# Recognition of TrbI by a designed minibinder

The target is TrbI, a type-F conjugative transfer system protein from Enterobacterales.

Target sequence: MLVLNAAIALLLIQWQTPVTVAFDMKGTVDQFMTQTAQHQLTQEQSDALTLRFTTALDASLKDYQHRHDALILVAPSVVSGVKDITADIQRDVARQMRADKDAR

Starting binder sequence: SEEILKKLAEMMKMFLDNAKKALEKIDNSSGGLDDKEKKELKKKIIDNVKEFMKYLIEIYEKRASA

Modelled complex:
């Protein structure tokens, strides 16, 4: 009788949109800060690069939410039952920063 | 640097709005979760937002004093 209730509950939860996913914002920002610190940039160079990074990150997060009908939650690398999109976002940010450099 | 802070604030607002929606989704989920499980999930979401807000304040203070 109750054998299928867990499966039905999982289907109902997954049927609910938007889909909840996790993104490690702190880890992503920390990695960027560490990488830029290694290059001995002037303050103006650092600010310009940081603005490009934050702009690309904002665009990538908004695009992901629209494309996947998702709710993106900030997570400090602990993921409990939700998809972690950190690698996907970081890859897209890197793509945008390369394309923005080429367009300038 | 004012533009950088504006972008970070916009992303923070998005994460706060998403957290509110996730908390509502947990409250409206009558399938499969008891009250204790709902409370624990909501606490994790709230704690993550608090930790991220603390991180942003630290970044802002470091840029202001450096």
């Amino acid at each position: 009788m109750l054998v299928l209730n867990a499966a039905i509950a999982l289907l109902l939860i997954q049927w609910q949109t938007p889909v909840t996913v996790a993104f490690d914002m702190k880890g992503t920002v920390d990695q960027f800060m560490t990488q830029t610190a290694q290059h001995q940039l002037t303050q103006e160079q650092s600010d310009a690069l940081t603005l490009r990074f934050t702009t690309a990150l904002d665009a990538s997060l908004k695009d992901y939410q629209h494309r996947h009908d998702a709710l993106i939650l900030v997570a400090p690398s602990v993921v409990s039952g939700v998809k972690d999109i950190t690698a996907d976002i970081q890859r897209d940010v890197a793509r945008q920063m390369r394309a923005d450099k080429d367009a300038r | 640097s004012e533009e950088i802070l504006k972008k970070l604030a916009e992303m923070m607002k998005m994460f706060l709005d998403n957290a509110k929606k996730a908390l509502e989704k947990i409250d409206n989920s009558s399938g499969g979760l008891d009250d204790k499980e709902k409370k624990e999930l909501k606490k994790k979401i709230i704690d993550n937002v608090k930790e991220f807000m603390k991180y942003l304040i630290e970044i802002y203070e470091k840029r202001a004093s450096a």

All structures and outcomes described here are computed predictions, and none has been tested by experiment.

## 1. L8M and M11Y

Both mutations lie in the binder's first helix, where L8 grazes target M25 and T54, and M11 rests against target M25, L57 and D58. The pair is expected to hurt, so the starting sequence remains the working design.

M8 reaches target M25 and V29, while Y11 keeps the methionine's partners and hydrogen-bonds to the target backbone at T54 and D58. However, binder E3 and I4 lose touch with target L51. The bulkier ring may lever the start of the helix away.

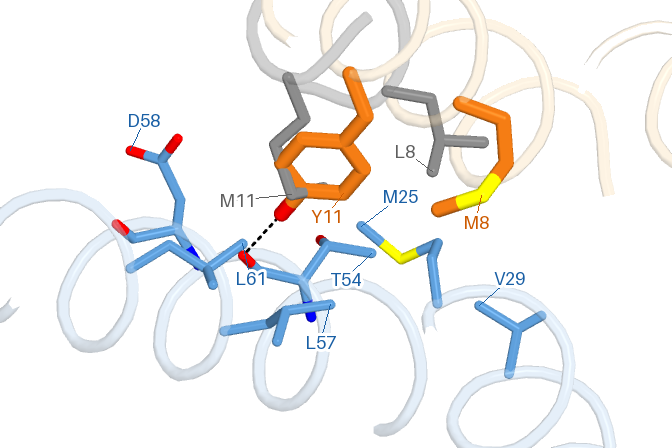
M11Y and L8M near target M25, V29, T54, L57 and D58, with old side chains in gray, new ones in orange and target residues in blue. These views use one predicted model apiece and draw its polar contacts as dashes; the description keeps to bonds found in a majority of the models.

## 2. M14H and R63E

Binder M14, in the first helix, lies against target L61 and Q65. R63, in the second, forms a salt bridge with target D47. The predicted effect is strongly negative, and the candidate is dropped.

No reliable complex emerges. Histidine may be too polar a partner for L61, and glutamate could repel D47, but the two effects cannot be separated.

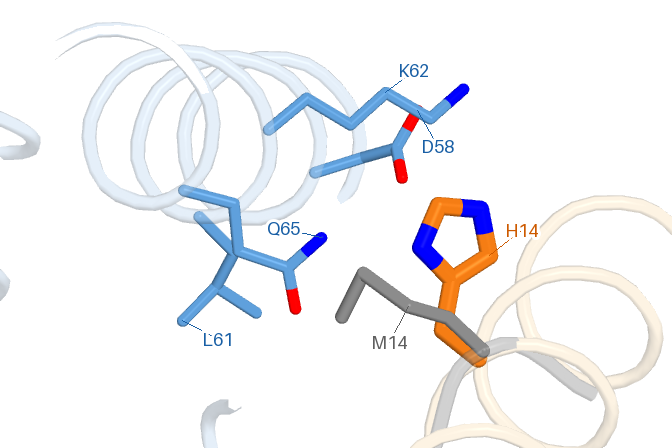
M14H overlaid on the working design's pose, beside target D58, L61, K62 and Q65.

## 3. I4Q

Near the binder's N-terminus, I4 sits against T50 and L51 of a target helix. Glutamine here is expected to hurt badly, and isoleucine stays.

This single mutation leaves the binder without a well-defined position on the target. A polar amide is probably a poor cover for the nonpolar surface of L51 and the methyl group of T50.

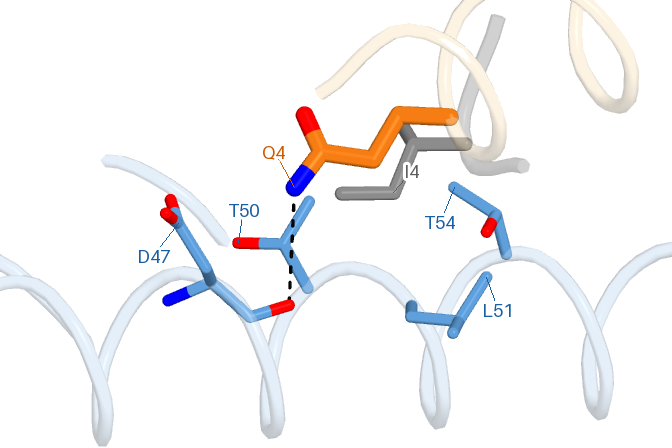
I4Q beside target D47, T50, L51 and T54.

## 4. S1D and L8A

Binder S1 has no lasting contact with the target, and L8 only brushes target M25 and T54. The predicted effect is large and negative, leaving the working design unchanged.

The candidate cannot be placed with confidence, which such faint original contacts do not explain. Alanine might leave a cavity in the binder's own core, or aspartate might sit poorly near acidic target D47.

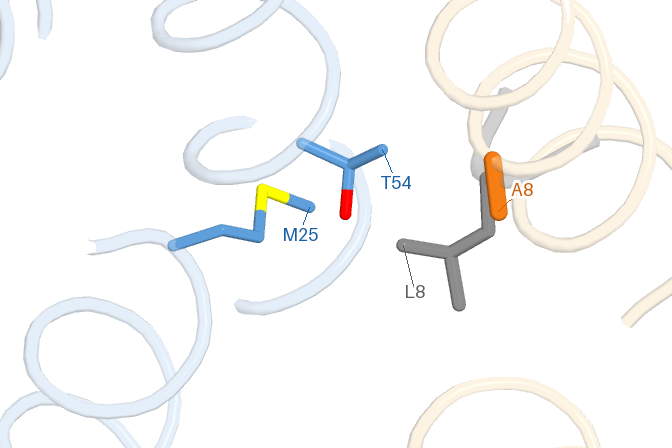
L8A with target M25 and T54.

## 5. M11I and M14F

These methionines occupy successive turns of the first helix, M11 meeting target M25, L57 and D58, and M14 meeting target L61 and Q65. Replacing both is expected to help, and this candidate becomes the working design.

I11 retains the same partners, while F14 extends its reach to target K62 and I72. Nearby, binder F15 gains target F23 and L61, and binder K7 gains target T55. Less flexible hydrophobic side chains plausibly make a snugger fit, although neither mutation can be credited alone.

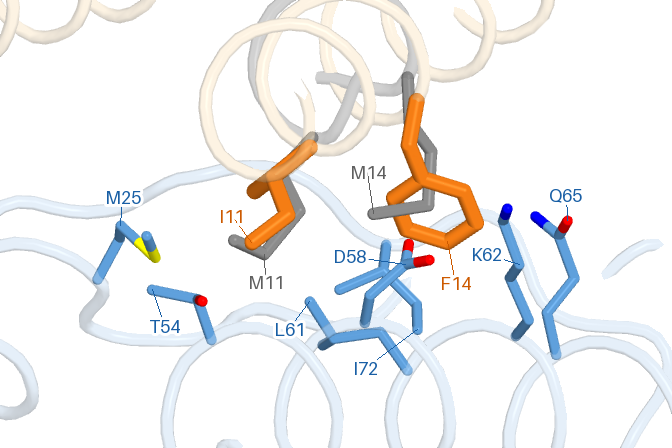
M11I and M14F among target M25, T54, D58, L61, K62, Q65 and I72.

## 6. F14T and E37Y

Binder F14 spans target L61, K62, Q65 and I72, whereas E37, in the second helix, just skims target N5. The predicted effect is negative, and neither mutation is kept.

T14 makes only glancing contact with target D58, K62 and Q65, and Y37 finds no regular partner. New contacts elsewhere, including binder L41 with target V79, do not compensate. Threonine is probably too short to cover L61 and I72.

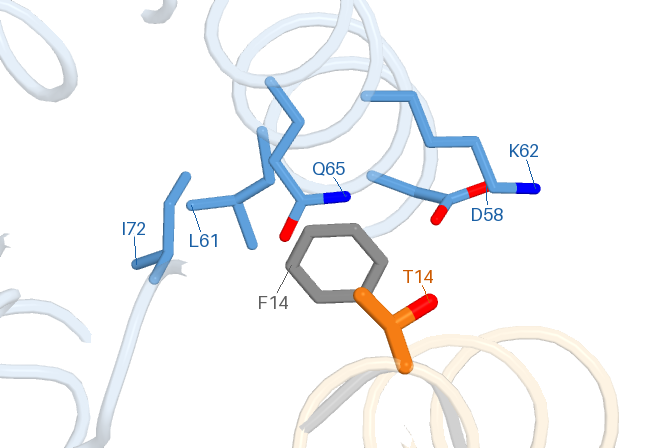
F14T near target D58, L61, K62, Q65 and I72.

## 7. S1A and F14T

This candidate again replaces the ring lying over target L61 and I72, and also changes binder S1, which now lightly touches target D47. The combination is expected to hurt considerably and is set aside.

A1 behaves much like serine, T14 again misses the hydrophobic residues, and binder K25 loses its hydrogen bond to the backbone of target P18. Two setbacks sharing F14T suggest that the ring matters, though the contacts do not clearly explain why this one is larger.

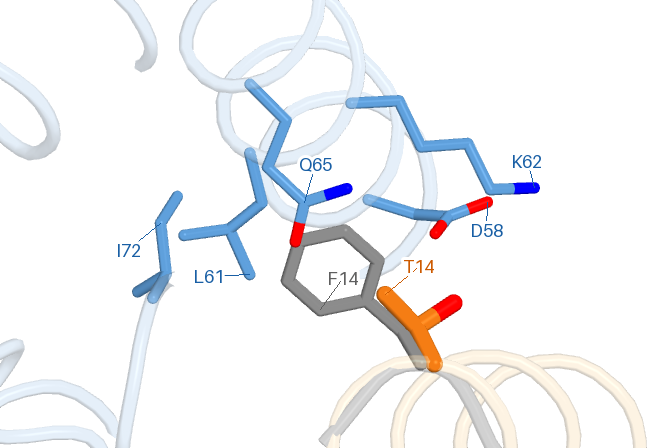
F14T with target D58, L61, K62, Q65 and I72 around it.

## 8. K21P and N48R

Binder K21, in the first helix, leans on L71 of a target strand. N48, in the second, grazes target V74 and P76. The predicted effect is sharply negative, so both original residues stay.

The contacts change little: P21 still meets L71, and R48 brushes target V74 and A75. The cause may lie within the binder, since proline lacks the backbone NH needed for helical hydrogen bonding, but arginine could also contribute.

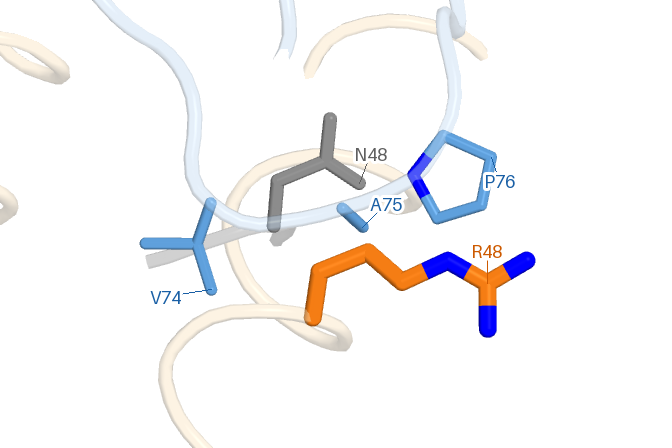
N48R beside target V74, A75 and P76.

## 9. K44F and I45L

In the binder's second helix, K44 has no consistent target partner and I45 rests on target L73. These mutations are expected to hurt and are not carried forward.

F44 only skims target L10 and P76, while L45 has a looser hold on L73. The candidate seems to trade a well-fitted contact for a hydrophobic ring with little to cover.

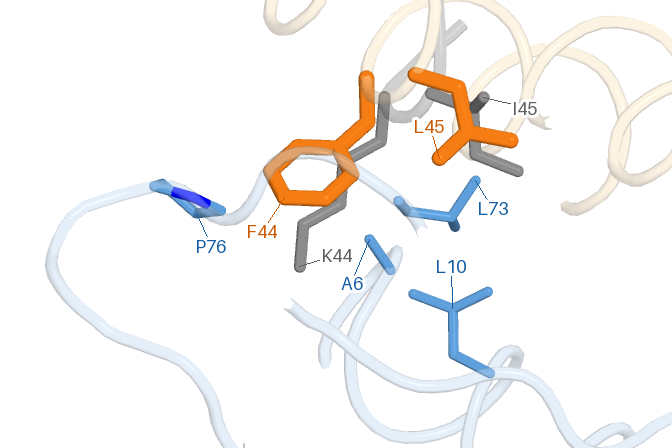
K44F and I45L near target A6, L10, L73 and P76.

## 10. F15V and L33W

Binder F15 nestles among target F23, M25, L61, I72, L73 and V74. L33, in the loop between the binder's helices, touches target A9. Here the predicted effect is negative, and the working design stands.

V15 reaches only V74, and W33 makes no persistent contact. Binder L41 and N48 pick up target V79 and A75, respectively, but that does not make up the loss. Valine likely leaves the hydrophobic pocket underfilled, although the loop mutation may share the blame.

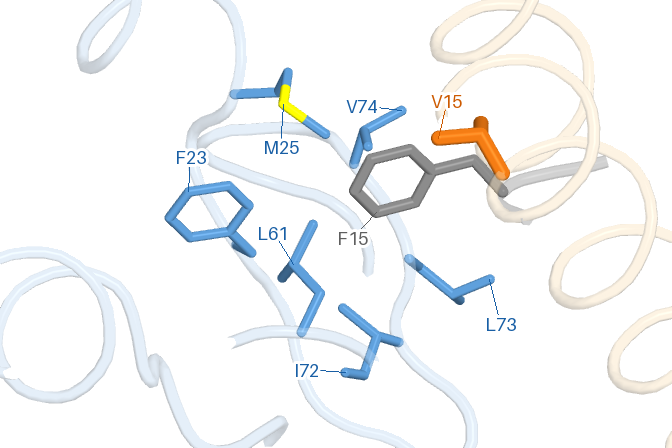
F15V among target F23, M25, L61, I72, L73 and V74.

## 11. F52N

Binder F52 projects from the second helix onto target M25 and V74. Exchanging it for a small polar residue is expected to help, and the working design now carries N52.

Asparagine keeps the contact with V74, while binder L56, a turn away, moves against M25. The ring may have crowded this spot, so that removing it lets the helix settle. An amide could also suit the nearby target backbone.

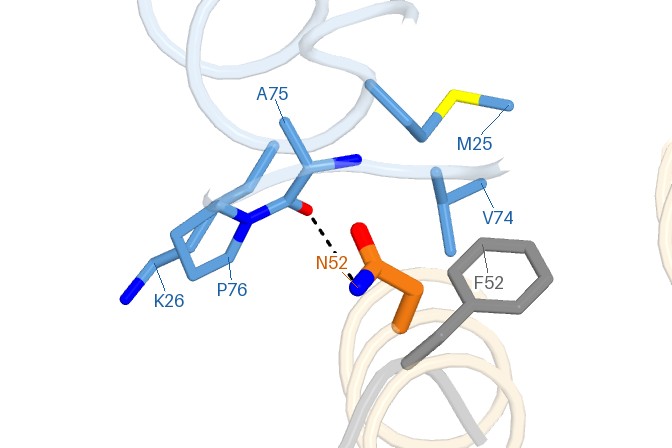
F52N near target M25, K26, V74, A75 and P76.

## 12. N18L

Binder N18, in the first helix, hydrogen-bonds to target Q65 and the backbone of target I72, and lies against target L71 and I72. With leucine, the predicted effect is strongly negative, so asparagine is retained.

L18 touches only I72, and the binder shifts. Binder I59 gains target V29, but binder F15, K21 and A22 lose target F23, L71 and L73, respectively. Leucine is similar in size but its side chain cannot hydrogen-bond, suggesting that the amide holds the helix in register with the target strand.

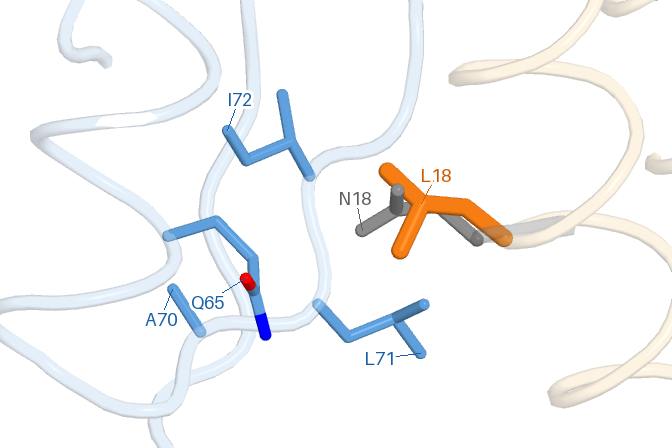
N18L beside target Q65, A70, L71 and I72.

## 13. N18L and Y55K

The replacement of binder N18, partner to target Q65 and I72, recurs with a mutation in the second helix. There Y55 lies along target K26, V29 and D30, hydrogen-bonding to the side chain and backbone of D30. The pair is expected to hurt severely and is discarded.

No dependable binding arrangement is predicted. Lysine sacrifices the ring and could repel K26, but N18L is already very damaging alone, so lysine's share is unknown.

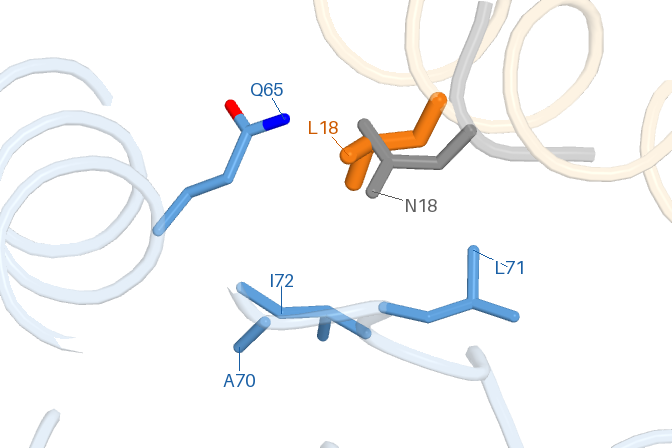
N18L with target Q65, A70, L71 and I72 nearby.

## 14. F15Y and G32F

Binder F15 occupies the pocket formed by target F23, M25, L61, I72 and V74, while loop residue G32 makes no sustained target contact. The predicted effect is heavily negative, and the working design is unaltered.

The position of the binder becomes uncertain. Tyrosine may bury a hydroxyl without a partner, or the loop may need backbone angles that glycine adopts more easily than phenylalanine.

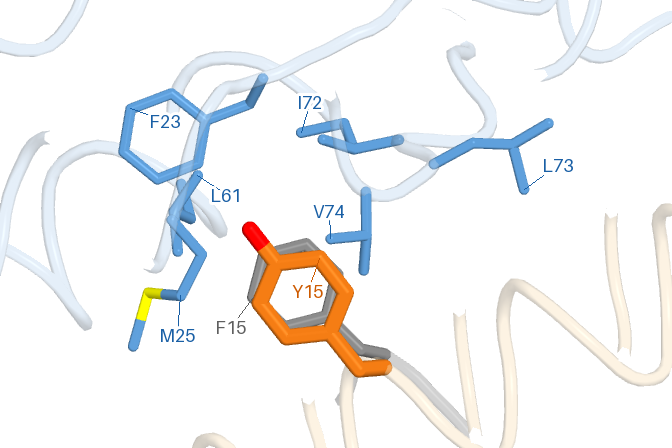
F15Y among target F23, M25, L61, I72, L73 and V74.

## 15. E10Q and Y55H

Binder E10 sits close to the like charge of target D58. Y55 covers target K26 and V29 and hydrogen-bonds to target D30. The predicted effect is roughly neutral, and the candidate is not adopted.

Q10 removes the charge and just grazes D58. H55 keeps K26 and the bond to the D30 side chain, but loses V29 and the backbone bond. Binder N52 gains a hydrogen bond to the K26 backbone. Relief of repulsion may offset the smaller ring's losses.

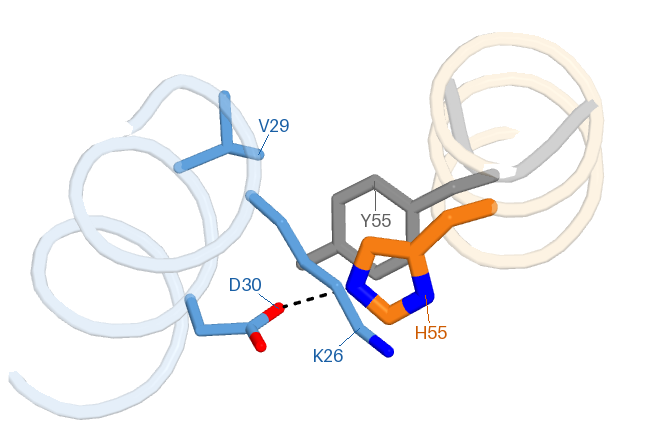
Y55H beside target K26, V29 and D30.

## 16. I57L and R63I

Both positions lie late in the second helix. Binder I57 has no regular target contact, and R63 now hydrogen-bonds to target S46 and T50. The mutations are expected to help, and both enter the working design.

Neither new side chain engages the target consistently, and binder F15 loses target I72, so the contacts do not explain the gain. The binder's own packing may improve. Evidently the arginine's polar contacts are dispensable, which makes the lost salt bridge a less likely explanation for candidate 2.

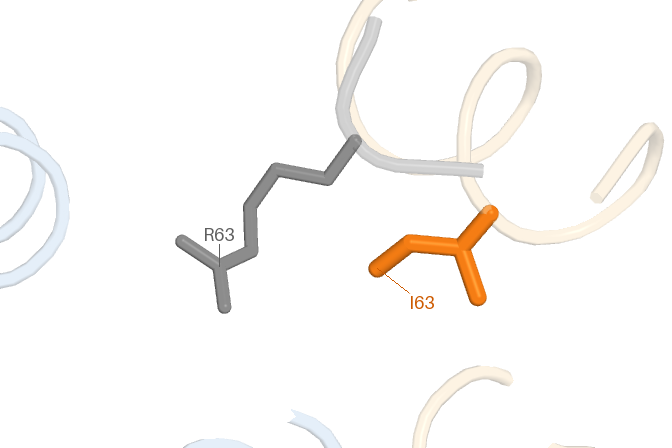
R63I, with the previous binder overlaid on the new pose and no target residue close enough to draw.

## 17. K7E and F14D

Binder K7 runs along target T54 and T55 and forms a salt bridge with target D58. F14 covers target L61, K62, Q65 and I72. Making both acidic is expected to hurt greatly, and the candidate is rejected.

No convincing complex is found. The mutations probably crowd negative charge around D58, already close to binder E10, while also uncovering hydrophobic target surface.

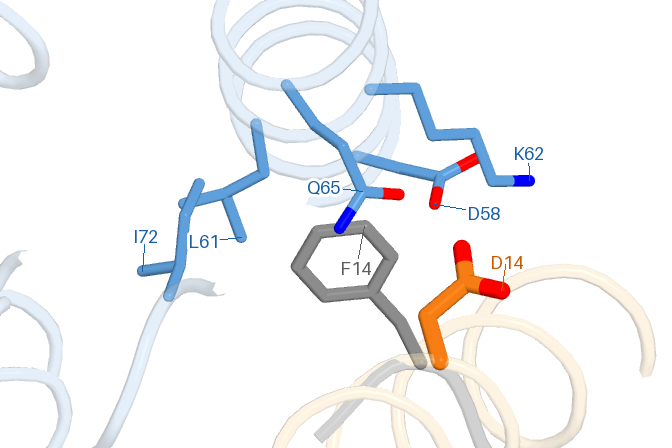
F14D overlaid on the working design's pose, near target D58, L61, K62, Q65 and I72.

## 18. Y55H

Histidine is now tried alone at binder position 55, where tyrosine contacts target M25, K26, V29 and D30 and hydrogen-bonds to D30. The predicted effect is negative, so tyrosine remains.

H55 preserves the K26 contact and the bond to the D30 side chain, but gives up M25, V29 and the backbone bond. Binder L8 gains target T54. The smaller ring probably covers too little of this target helix. E10Q may have masked that cost in candidate 15, although the working design has also changed since then.

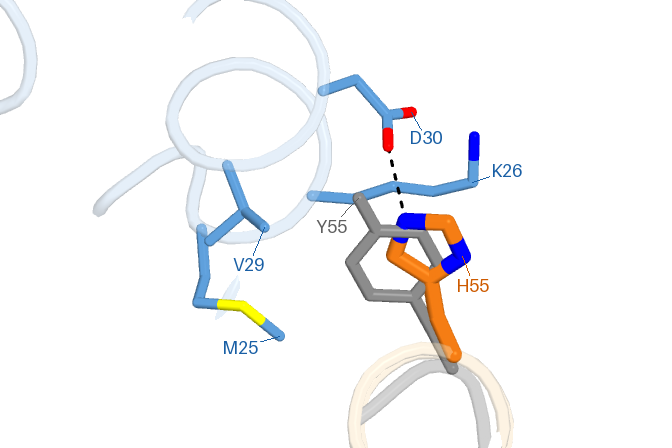
Y55H with target M25, K26, V29 and D30.

## The resulting design

The best design is candidate 16, which carries M11I, M14F, F52N, I57L and R63I. It is predicted to be far better than the starting binder, with a confidently modelled interface.

Final sequence: SEEILKKLAEIMKFFLDNAKKALEKIDNSSGGLDDKEKKELKKKIIDNVKENMKYLLEIYEKIASA

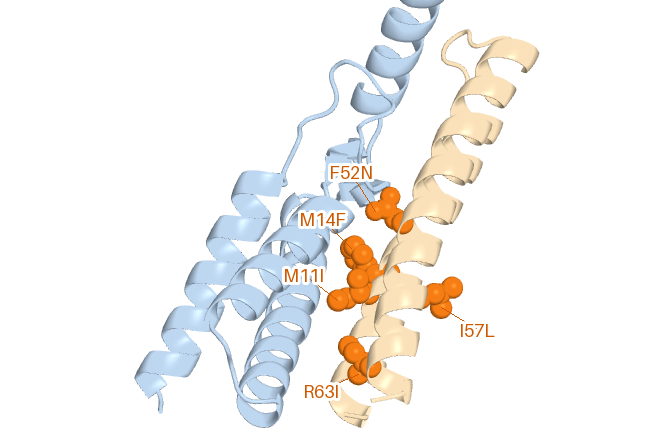
The whole final complex, with the target in pale blue, the binder in pale orange and side chains that differ from the start as orange spheres.

## What TrbI wants from a binder

The predictions favor a first helix with a well-fitted hydrophobic face: I4 against target T50 and L51, I11 against target L57, F14 over target L61 and I72, and F15 among target F23, M25, L61 and V74. They also favor precisely placed polar groups, above all binder N18 bonding to target Q65 and the I72 backbone. Binder K7 supplies a complementary charge for target D58.

On the second helix, they favor I45 against target L73, and Y55 covering target V29 while bonding to D30. At binder position 52 they prefer asparagine to a bulky ring. In the final complex it touches target M25 and V74 and hydrogen-bonds to the backbone of target A75.

The clearest substitutions to avoid, each tested alone, are glutamine at binder position 4, leucine at 18 and histidine at 55. Paired mutations argue more tentatively against small or polar residues at 14 and 15, tyrosine at 11, proline within a helix, and added negative charge near target D47 or D58.